# Side-chain substitutions in an antibody Fv directed at a bacterial DUF1905 protein

The site on this bacterial DUF1905 domain-containing protein posed a mixed chemical problem. Aromatic side chains lay among glycine-containing loops and positively charged residues, so an antibody had to cover a hydrophobic surface while accommodating exposed backbone and charge. All structures and changes in binding described here were predicted, and none was measured.

Target sequence: MLRYEMRAEIWVYPGKGGWHFVTLPVEFAARIKAAMAGLARPWGSLGITAAIGKTKWQTSLFPDKASGSLLLPVKASVRQREGLKAGDSPTLTIEVEL

Starting Fv: VH: QVQLVQSGAEVKKPGSSVKVSCKASGGSISTNDVSWVRQAPGQGLEWMGWIIPKSGMKNYAQKFQGRVIITADESSNTAYMELNSLKSEDTAVYYCAKEVTEETSSGSSTSLDALVIWGQGTMVTVSS VL: DIVLTQTPLSLPVSLGDQASISCRSSQSIDPDPDDSFLHWYLQKPGQSPKLLIYKFSNRFSGVPDRFSGSGSGTDFTLKISRVEAEDLGVYFCSQDSMEEGITFGAGTKLELK

Structure prediction before any mutation:
Amino acid sequence: MLRYEMRAEIWVYPGKGGWHFVTLPVEFAARIKAAMAGLARPWGSLGITAAIGKTKWQTSLFPDKASGSLLLPVKASVRQREGLKAGDSPTLTIEVEL
Amino acid sequence: QVQLVQSGAEVKKPGSSVKVSCKASGGSISTNDVSWVRQAPGQGLEWMGWIIPKSGMKNYAQKFQGRVIITADESSNTAYMELNSLKSEDTAVYYCAKEVTEETSSGSSTSLDALVIWGQGTMVTVSS
Amino acid sequence: DIVLTQTPLSLPVSLGDQASISCRSSQSIDPDPDDSFLHWYLQKPGQSPKLLIYKFSNRFSGVPDRFSGSGSGTDFTLKISRVEAEDLGVYFCSQDSMEEGITFGAGTKLELK
Repeated sequence: MLRYEMRAEIWVYPGKGGWHFVTLPVEFAARIKAAMAGLARPWGSLGITAAIGKTKWQTSLFPDKASGSLLLPVKASVRQREGLKAGDSPTLTIEVEL
Repeated sequence: QVQLVQSGAEVKKPGSSVKVSCKASGGSISTNDVSWVRQAPGQGLEWMGWIIPKSGMKNYAQKFQGRVIITADESSNTAYMELNSLKSEDTAVYYCAKEVTEETSSGSSTSLDALVIWGQGTMVTVSS
Repeated sequence: DIVLTQTPLSLPVSLGDQASISCRSSQSIDPDPDDSFLHWYLQKPGQSPKLLIYKFSNRFSGVPDRFSGSGSGTDFTLKISRVEAEDLGVYFCSQDSMEEGITFGAGTKLELK
């Protein structure tokens, strides 16, 4: 299991009806991608456990060409419970189970 | 208006792979989700996965994780679905389908978040 | 995983009848806060599916006003006020969300008695 803590800005994906993401730091994304390369399977999205403040939830990491990194969705229910909006930079924890 | 044209029917042996193409014309493949949906003979619709070609972001249905590869080539305006380790249960018509965004009267854009444009379907038959 | 259960699976009608098709979701489909939506498609024999109703109740362009969608939470309904021959085929409800992907109901075949 891989565990990371980070601070990242929430942003809105253009053209996708309010999809909110954080972009993982590139070095964390690189470590996750390297760990996945050893599993010899196709990779669409990666299931993970995320936490912000008091809220813990299951979500996925999505590859993104533009950043060269992984995107983590911050769904509306999490934003509502934690009082978050686009432009905020919360501290989040992710746990990747390989 | 965007149209999606798929590659032709294929007959495959069990254990092999198929790669179906989906070429957009009259518009770009790149900006909205492209989904792949299959339908076995006499059966319902089964979503396989989507890709946003511009970002490369993609998601696969759990049932197909590890066997399906969805890709897109912006330069050829074409999306692809590859399904590996074919079984007879994979005999189906495979569709690509695309979401669209509507412009409002105020000039904003709103996604329908629905599959509006569908390809004609590609029959893939898996038999020994 | 979200499961959509359609009832009935087969709906025999006479032309001019009203028709009603139910779709029940295993989880609430809520656009706020979940960014999740329910849609309806029609597939005629030998054709690709086509969108009828998007985001619960909005008729797609060119869809006649005899089609209406309603419902919220876990219970959704498609109604056809006066069935015409062009309406025959299989109707699918579908949910769409980013992380769950897309789910289809099993379909309801609207056919002549």

Numbering ran sequentially along each chain. Antibody residues are marked VH or VL, and unmarked residues belong to the target. Each variant was compared with the parent sequence, the best design up to that point.

In the starting model, VH CDR-H2 lay against Tyr13, Phe62 and Lys65, while VH Asp33 and VH Glu99 paired with Lys16. VL CDR-L3 covered the aromatic patch around Trp19, and VL CDR-L1 reached Ala76.

## VH Ser55 to Thr

Replacing VH Ser55 with Thr was predicted to impair binding. This CDR-H2 serine had hydrogen-bonded to Tyr13 and, backbone to backbone, to Lys65. The variant could not be placed reliably, so crowding by the branched side chain was only a possible explanation.

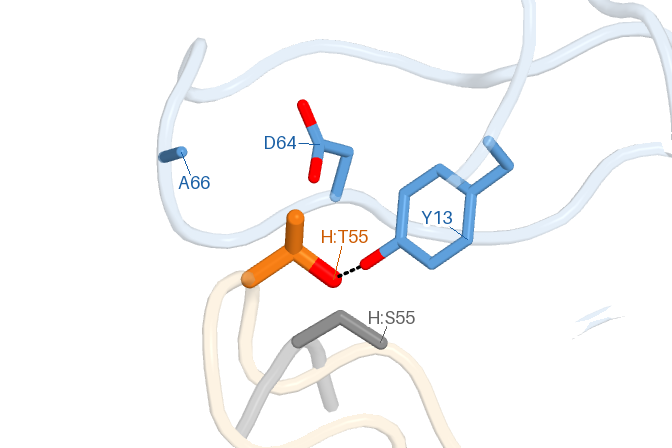
VH Ser55 to Thr near Tyr13, Asp64 and Ala66, with the old side chain gray, the new one orange and target residues blue. Dashes in these pictures mark polar contacts in a single prediction; only those that persist from model to model count as bonds in the text.

## VL Met98 to Leu

VL Met98 to Leu, in CDR-L3, was expected to make little difference. Both side chains rested on Trp19, Phe21, Phe62 and Pro73, suggesting that either medium-sized aliphatic residue suited this patch. The parent sequence was retained.

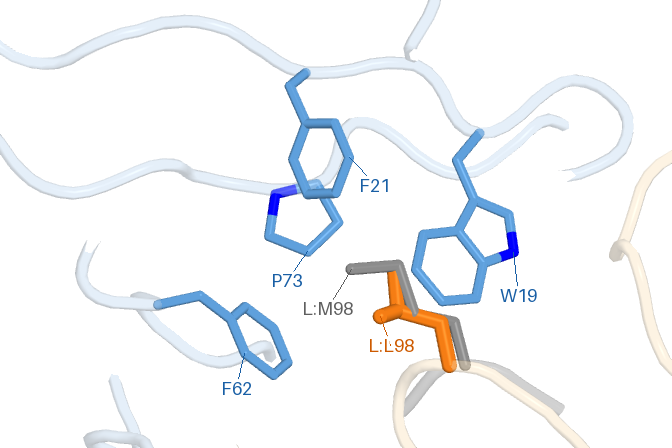
VL Met98 to Leu beside Trp19, Phe21, Phe62 and Pro73.

## VH Lys54 to Thr

Threonine in place of VH Lys54 was expected to hurt. The CDR-H2 lysine had only grazed Lys65, and the variant gave no dependable model of the complex, so the contacts left the result unexplained.

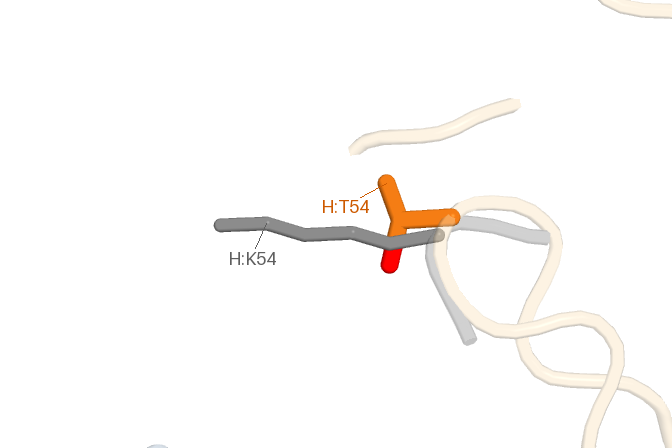
VH Lys54 to Thr, with no target residue near enough to draw.

## VL Pro33 to Leu

The substitution of VL Pro33 to Leu was predicted to improve binding. Proline had touched Ala76, whereas leucine also reached Ser77. Further along CDR-L1, VL Asp34 gained contact with Gly18 and a salt bridge to Arg79, and VL Asp35 met Lys75. Removing the proline ring may have let the loop settle against the target. This variant became the parent sequence.

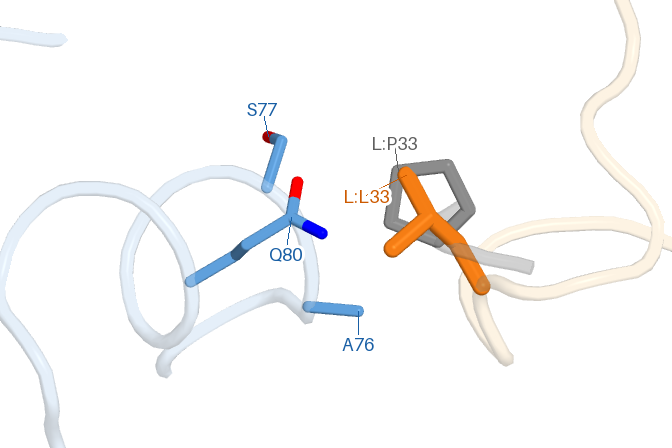
VL Pro33 to Leu near Ala76, Ser77 and Gln80.

## VL Leu33 to Tyr

Changing VL Leu33 to Tyr was expected to hurt. Tyrosine kept contact with Ser77 and added a backbone hydrogen bond there, but left Ala76. VL Asp34 lost Gly18 and Arg79, while VH Ile52 shifted from Trp19 to Lys16. The ring appeared to displace the loop.

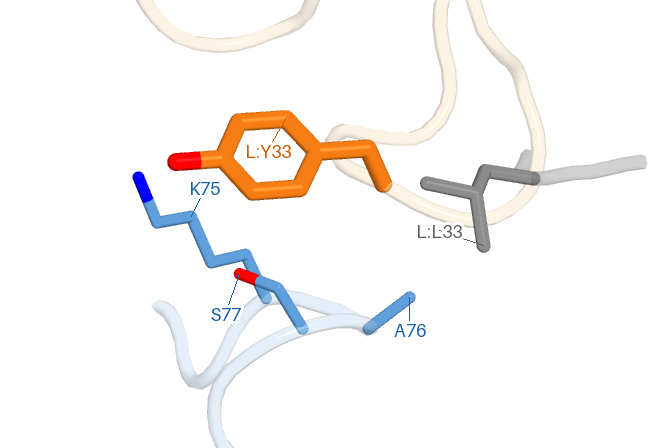
VL Leu33 to Tyr near Lys75, Ala76 and Ser77, with the old binder laid onto the new pose.

## VL Asp35 to Phe

A large impairment of binding was predicted for VL Asp35 to Phe. The aspartate had lain against Lys75 and Ala76, hydrogen-bonding to the backbone of Ala76 and Ser77. No reliable pose emerged, but a phenyl ring could not have supplied those bonds.

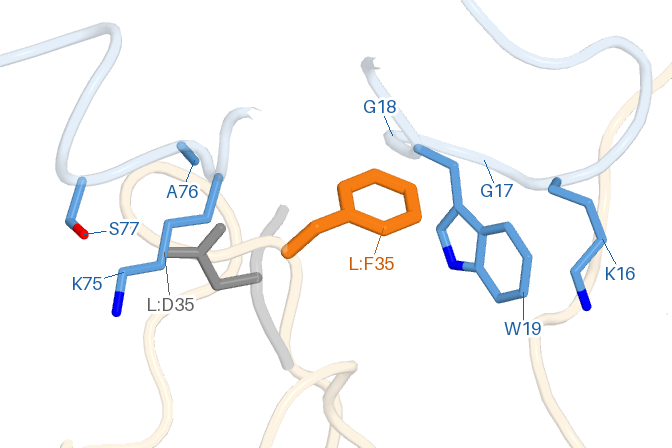
VL Asp35 to Phe laid onto the earlier pose, between Lys16 to Trp19 and Lys75 to Ser77.

## VL Met98 to Trp

VL Met98 to Trp was expected to hurt greatly. Methionine had fitted among Trp19, Phe21, Phe62 and Pro73, whereas the variant could not be positioned with confidence. Since leucine had been tolerated, the rigid indole was probably too large.

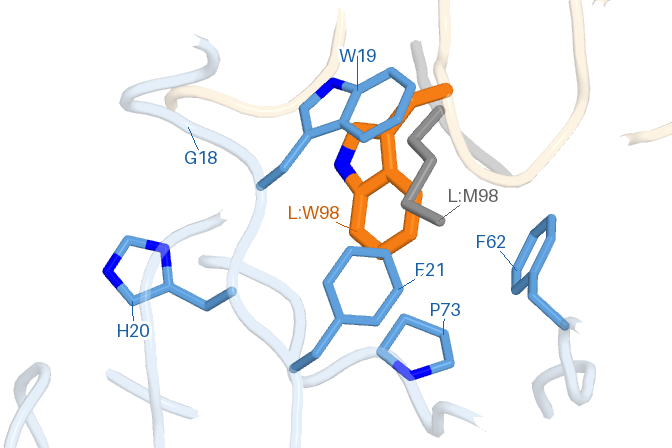
VL Met98 to Trp among Trp19, Phe21, Phe62 and Pro73.

## VL Leu33 to Phe

With VL Leu33 changed to Phe, binding was predicted to be impaired. Like tyrosine, it gave up Ala76 and bonded to the Ser77 backbone, and VL Asp34 again lost Gly18 and Arg79. VL Asp35 exchanged Lys75 for a salt bridge to Arg79, evidently without compensating. The shared pattern implicated the ring rather than the tyrosine hydroxyl.

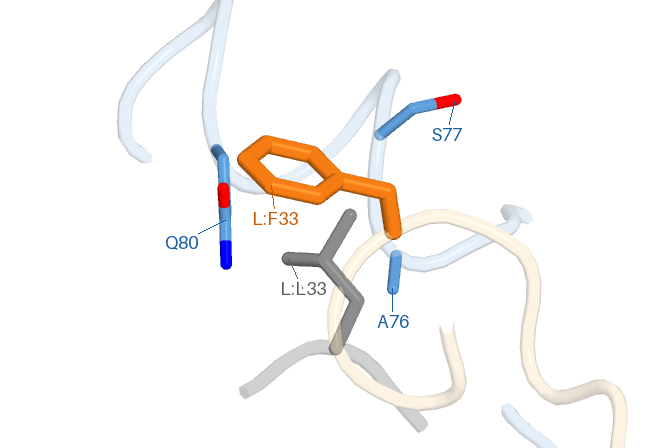
VL Leu33 to Phe near Ala76, Ser77 and Gln80.

## VH Met57 to Phe

Substituting Phe for VH Met57 in CDR-H2 was expected to hurt. The ring retained Trp19, Phe21 and Phe62 but missed Leu71. VH Trp50 also lost Phe62, VH Pro53 its backbone bond to Lys65, and VH Lys58 its contact with Gly44. Flexible methionine probably entered the patch with less disturbance to its neighbors.

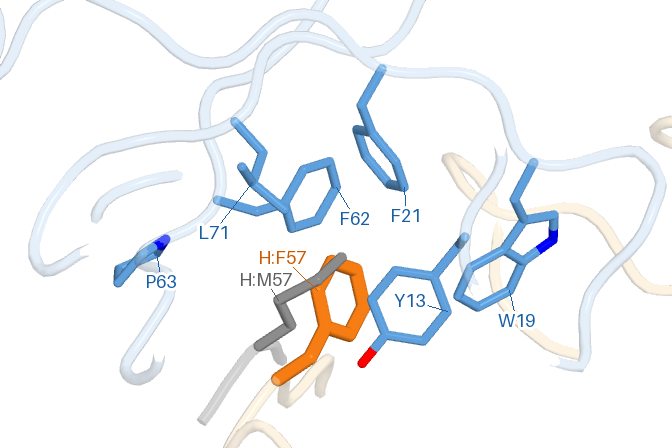
VH Met57 to Phe among Tyr13, Trp19, Phe21, Phe62 and Leu71.

## VH Ser55 to Glu

VH Ser55 to Glu was predicted to impair binding. The backbone bond to Lys65 survived and glutamate touched Tyr13, but its carboxylate approached the like-charged Asp64. Contacts with Gly44, Ser45 and Lys75 disappeared elsewhere. Repulsion may have added to the intolerance of extra bulk suggested by threonine.

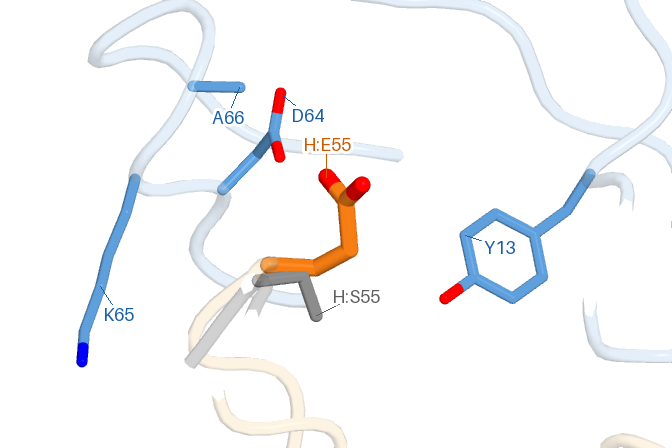
VH Ser55 to Glu near Tyr13, Asp64, Lys65 and Ala66.

## VH Asp113 to Ser

Essentially no change was predicted for VH Asp113 to Ser in CDR-H3. Aspartate had only brushed Lys16, and serine made no lasting contact. VL Asp35 traded Lys75 and Ser77 for Gly18 and Arg79, and VH Asn59 lost its bond to Ser45. Gains and losses may have cancelled, and the parent sequence stood.

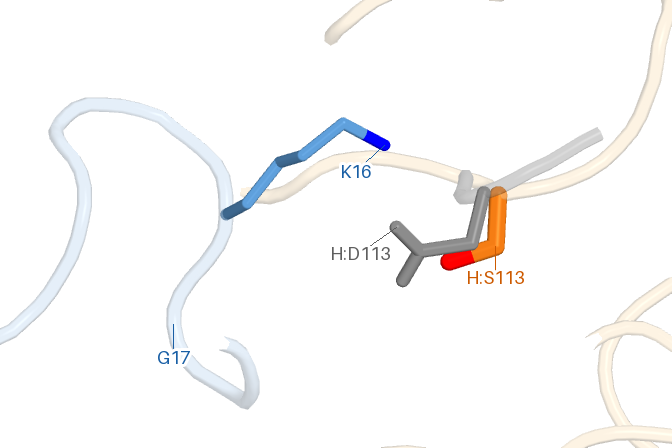
VH Asp113 to Ser near Lys16 and Gly17.

## VL Asp35 to Trp

Tryptophan in place of VL Asp35 was expected to hurt severely. As with phenylalanine, no trustworthy complex was obtained. Both results suggested that the polar niche beside Lys75 and the backbone of Ala76 and Ser77 was unsuited to a bulky, uncharged ring.

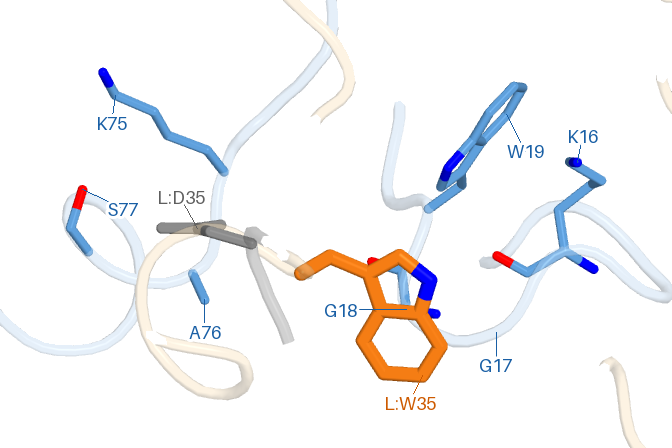
VL Asp35 to Trp laid onto the earlier pose, between Lys16 to Trp19 and Lys75 to Ser77.

## VH Lys54 to Gly with VL Asp34 to Asn

Together, VH Lys54 to Gly and VL Asp34 to Asn were predicted to impair binding greatly. VH position 54 remained marginal to Lys65. The asparagine formed a backbone bond to Gly18 but lacked the salt bridge to Arg79, and contacts with Gly44, Ser45 and Ser77 were lost elsewhere. Lost charge or a looser CDR-H2 could have been responsible, and the two could not be separated.

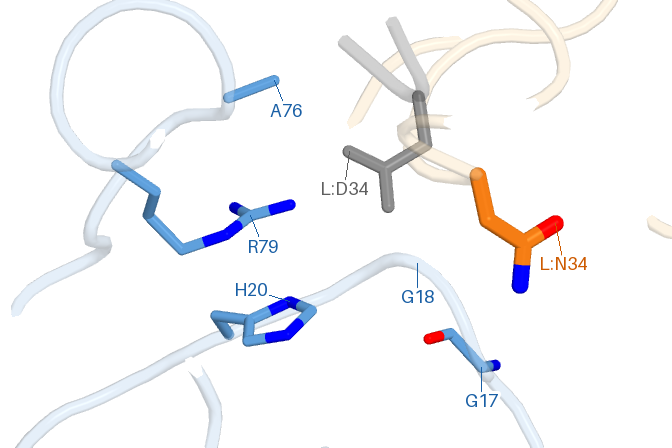
VL Asp34 to Asn near Gly18, His20, Ala76 and Arg79.

## VL Asp34 to Gln

On its own, VL Asp34 to Gln was expected to hurt. The neutral amide hardly reached Gly18 and gave up the salt bridge to Arg79, while other residues lost Gly44, Ser45 and Lys75. This pointed more directly to the value of an acid near the arginine.

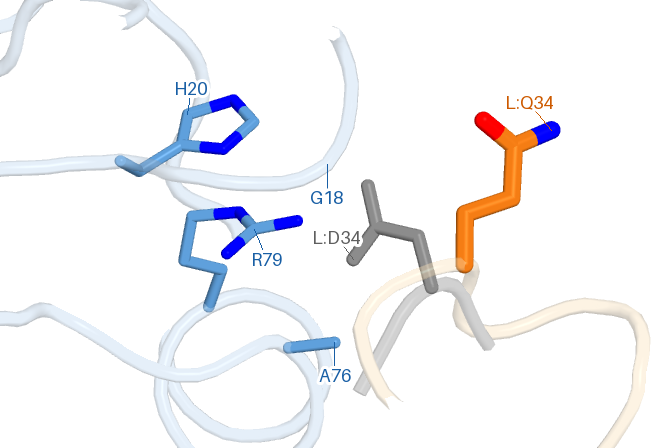
VL Asp34 to Gln near Gly18, His20, Ala76 and Arg79.

## VH Gly56 to Ala with VL Asp34 to Ser

Combining VH Gly56 to Ala with VL Asp34 to Ser was predicted to impair binding. In CDR-H2, alanine pressed more closely on Lys65, but VH Pro53 lost its bond to that residue and VH Ile52 left Trp19. The serine held neither Gly18 nor Arg79. This agreed with the other Asp34 replacements in VL, although either substitution could have contributed.

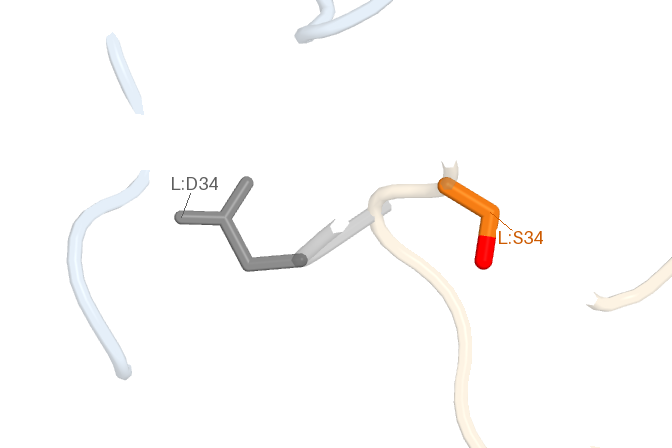
VL Asp34 to Ser, with the old binder laid onto the new pose and no target residue near enough to draw.

## VL Asp35 to Glu with VL Met98 to Leu

The pairing of VL Asp35 to Glu and VL Met98 to Leu was expected to help. Glutamate kept Lys75 and the backbone bond to Ala76, gave up Ser77, reached Gly18 and took over the Arg79 salt bridge from VL Asp34. Leucine preserved the methionine's contacts. Because leucine alone had been neutral in the starting design, the longer acid was the likelier cause. Both substitutions entered the parent sequence.

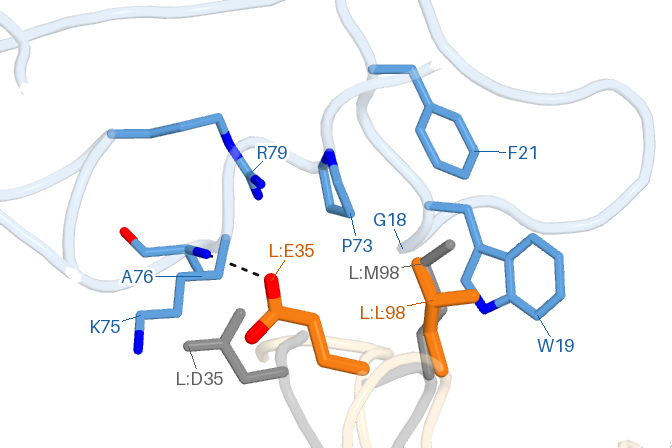
VL Asp35 to Glu and VL Met98 to Leu with Gly18, Trp19, Phe21, Pro73, Lys75, Ala76 and Arg79.

## VH Ser55 to Thr in the updated parent sequence

In this background, VH Ser55 to Thr was expected to hurt greatly. The backbone bond to Lys65 persisted, but VH Ile52 lost Trp19, and the salt bridges from VH Asp113 to Lys16 and from VL Glu35 to Arg79 broke. The added methyl group may have shifted the whole Fv, although the local contacts did not show how.

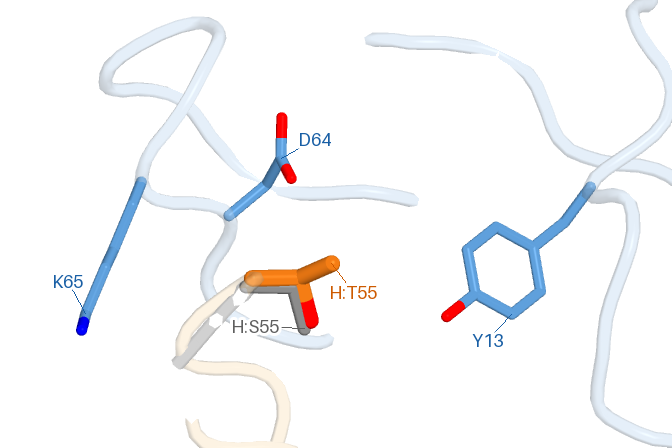
VH Ser55 to Thr near Tyr13, Asp64 and Lys65.

## VH Asp33 to Ile

Exchanging VH Asp33 for Ile in CDR-H1 was predicted to improve binding. Although it had originally paired with Lys16, the aspartate now only skirted that residue and Trp19. Isoleucine lay against Trp19, and VH Ser111 gained a backbone bond to Gly15. A hydrophobic side chain probably suited the indole better than an underused charge, and the substitution was kept.

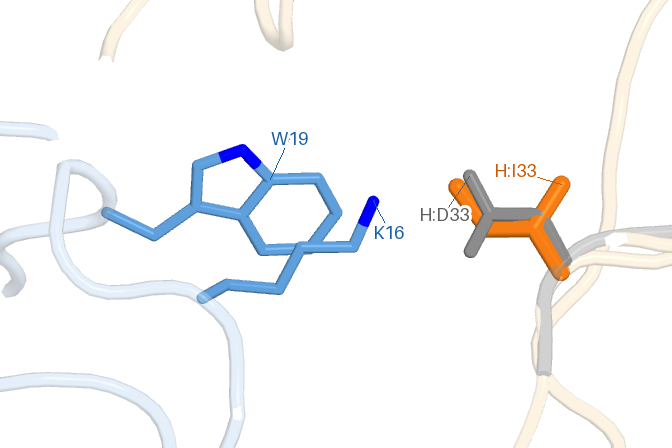
VH Asp33 to Ile beside Lys16 and Trp19.

## The resulting design

The best design carried VH Asp33 to Ile, VL Pro33 to Leu, VL Asp35 to Glu and VL Met98 to Leu. It was predicted to bind far better than the starting Fv, and its interface was modelled with confidence.

Final Fv: VH: QVQLVQSGAEVKKPGSSVKVSCKASGGSISTNIVSWVRQAPGQGLEWMGWIIPKSGMKNYAQKFQGRVIITADESSNTAYMELNSLKSEDTAVYYCAKEVTEETSSGSSTSLDALVIWGQGTMVTVSS VL: DIVLTQTPLSLPVSLGDQASISCRSSQSIDPDLDESFLHWYLQKPGQSPKLLIYKFSNRFSGVPDRFSGSGSGTDFTLKISRVEAEDLGVYFCSQDSLEEGITFGAGTKLELK

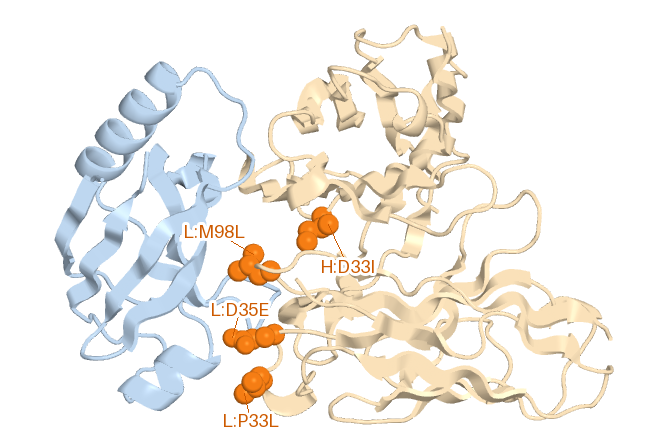
The final complex, with the target pale blue, the binder pale orange and side chains differing from the start as orange spheres.

## What the target wanted from a binder

The predictions favored aliphatic side chains on the patch formed by Trp19, Phe21, Phe62, Leu71 and Pro73: Ile at VH 33, Met at VH 57 and Leu or Met at VL 98, alongside the untested VH Trp50 and VH Ile52. Leucine was preferred at VL 33, against Ala76.

Around this core, the models favored acids. VL Glu35 paired with Arg79 and bonded to the Ala76 backbone, while VL Asp34 engaged Gly18. VH Glu99 and VH Asp113 paired with Lys16, although the latter had been replaceable in an earlier background. CDR-H2 held Lys65 through its backbone and fared best with a small serine at VH 55 and the original VH Lys54.

The predictions argued against aromatic rings at VL 33, 35 and 98 and at VH 57, against neutralizing VL Asp34, and against branching or negative charge at VH 55, next to the target's Asp64.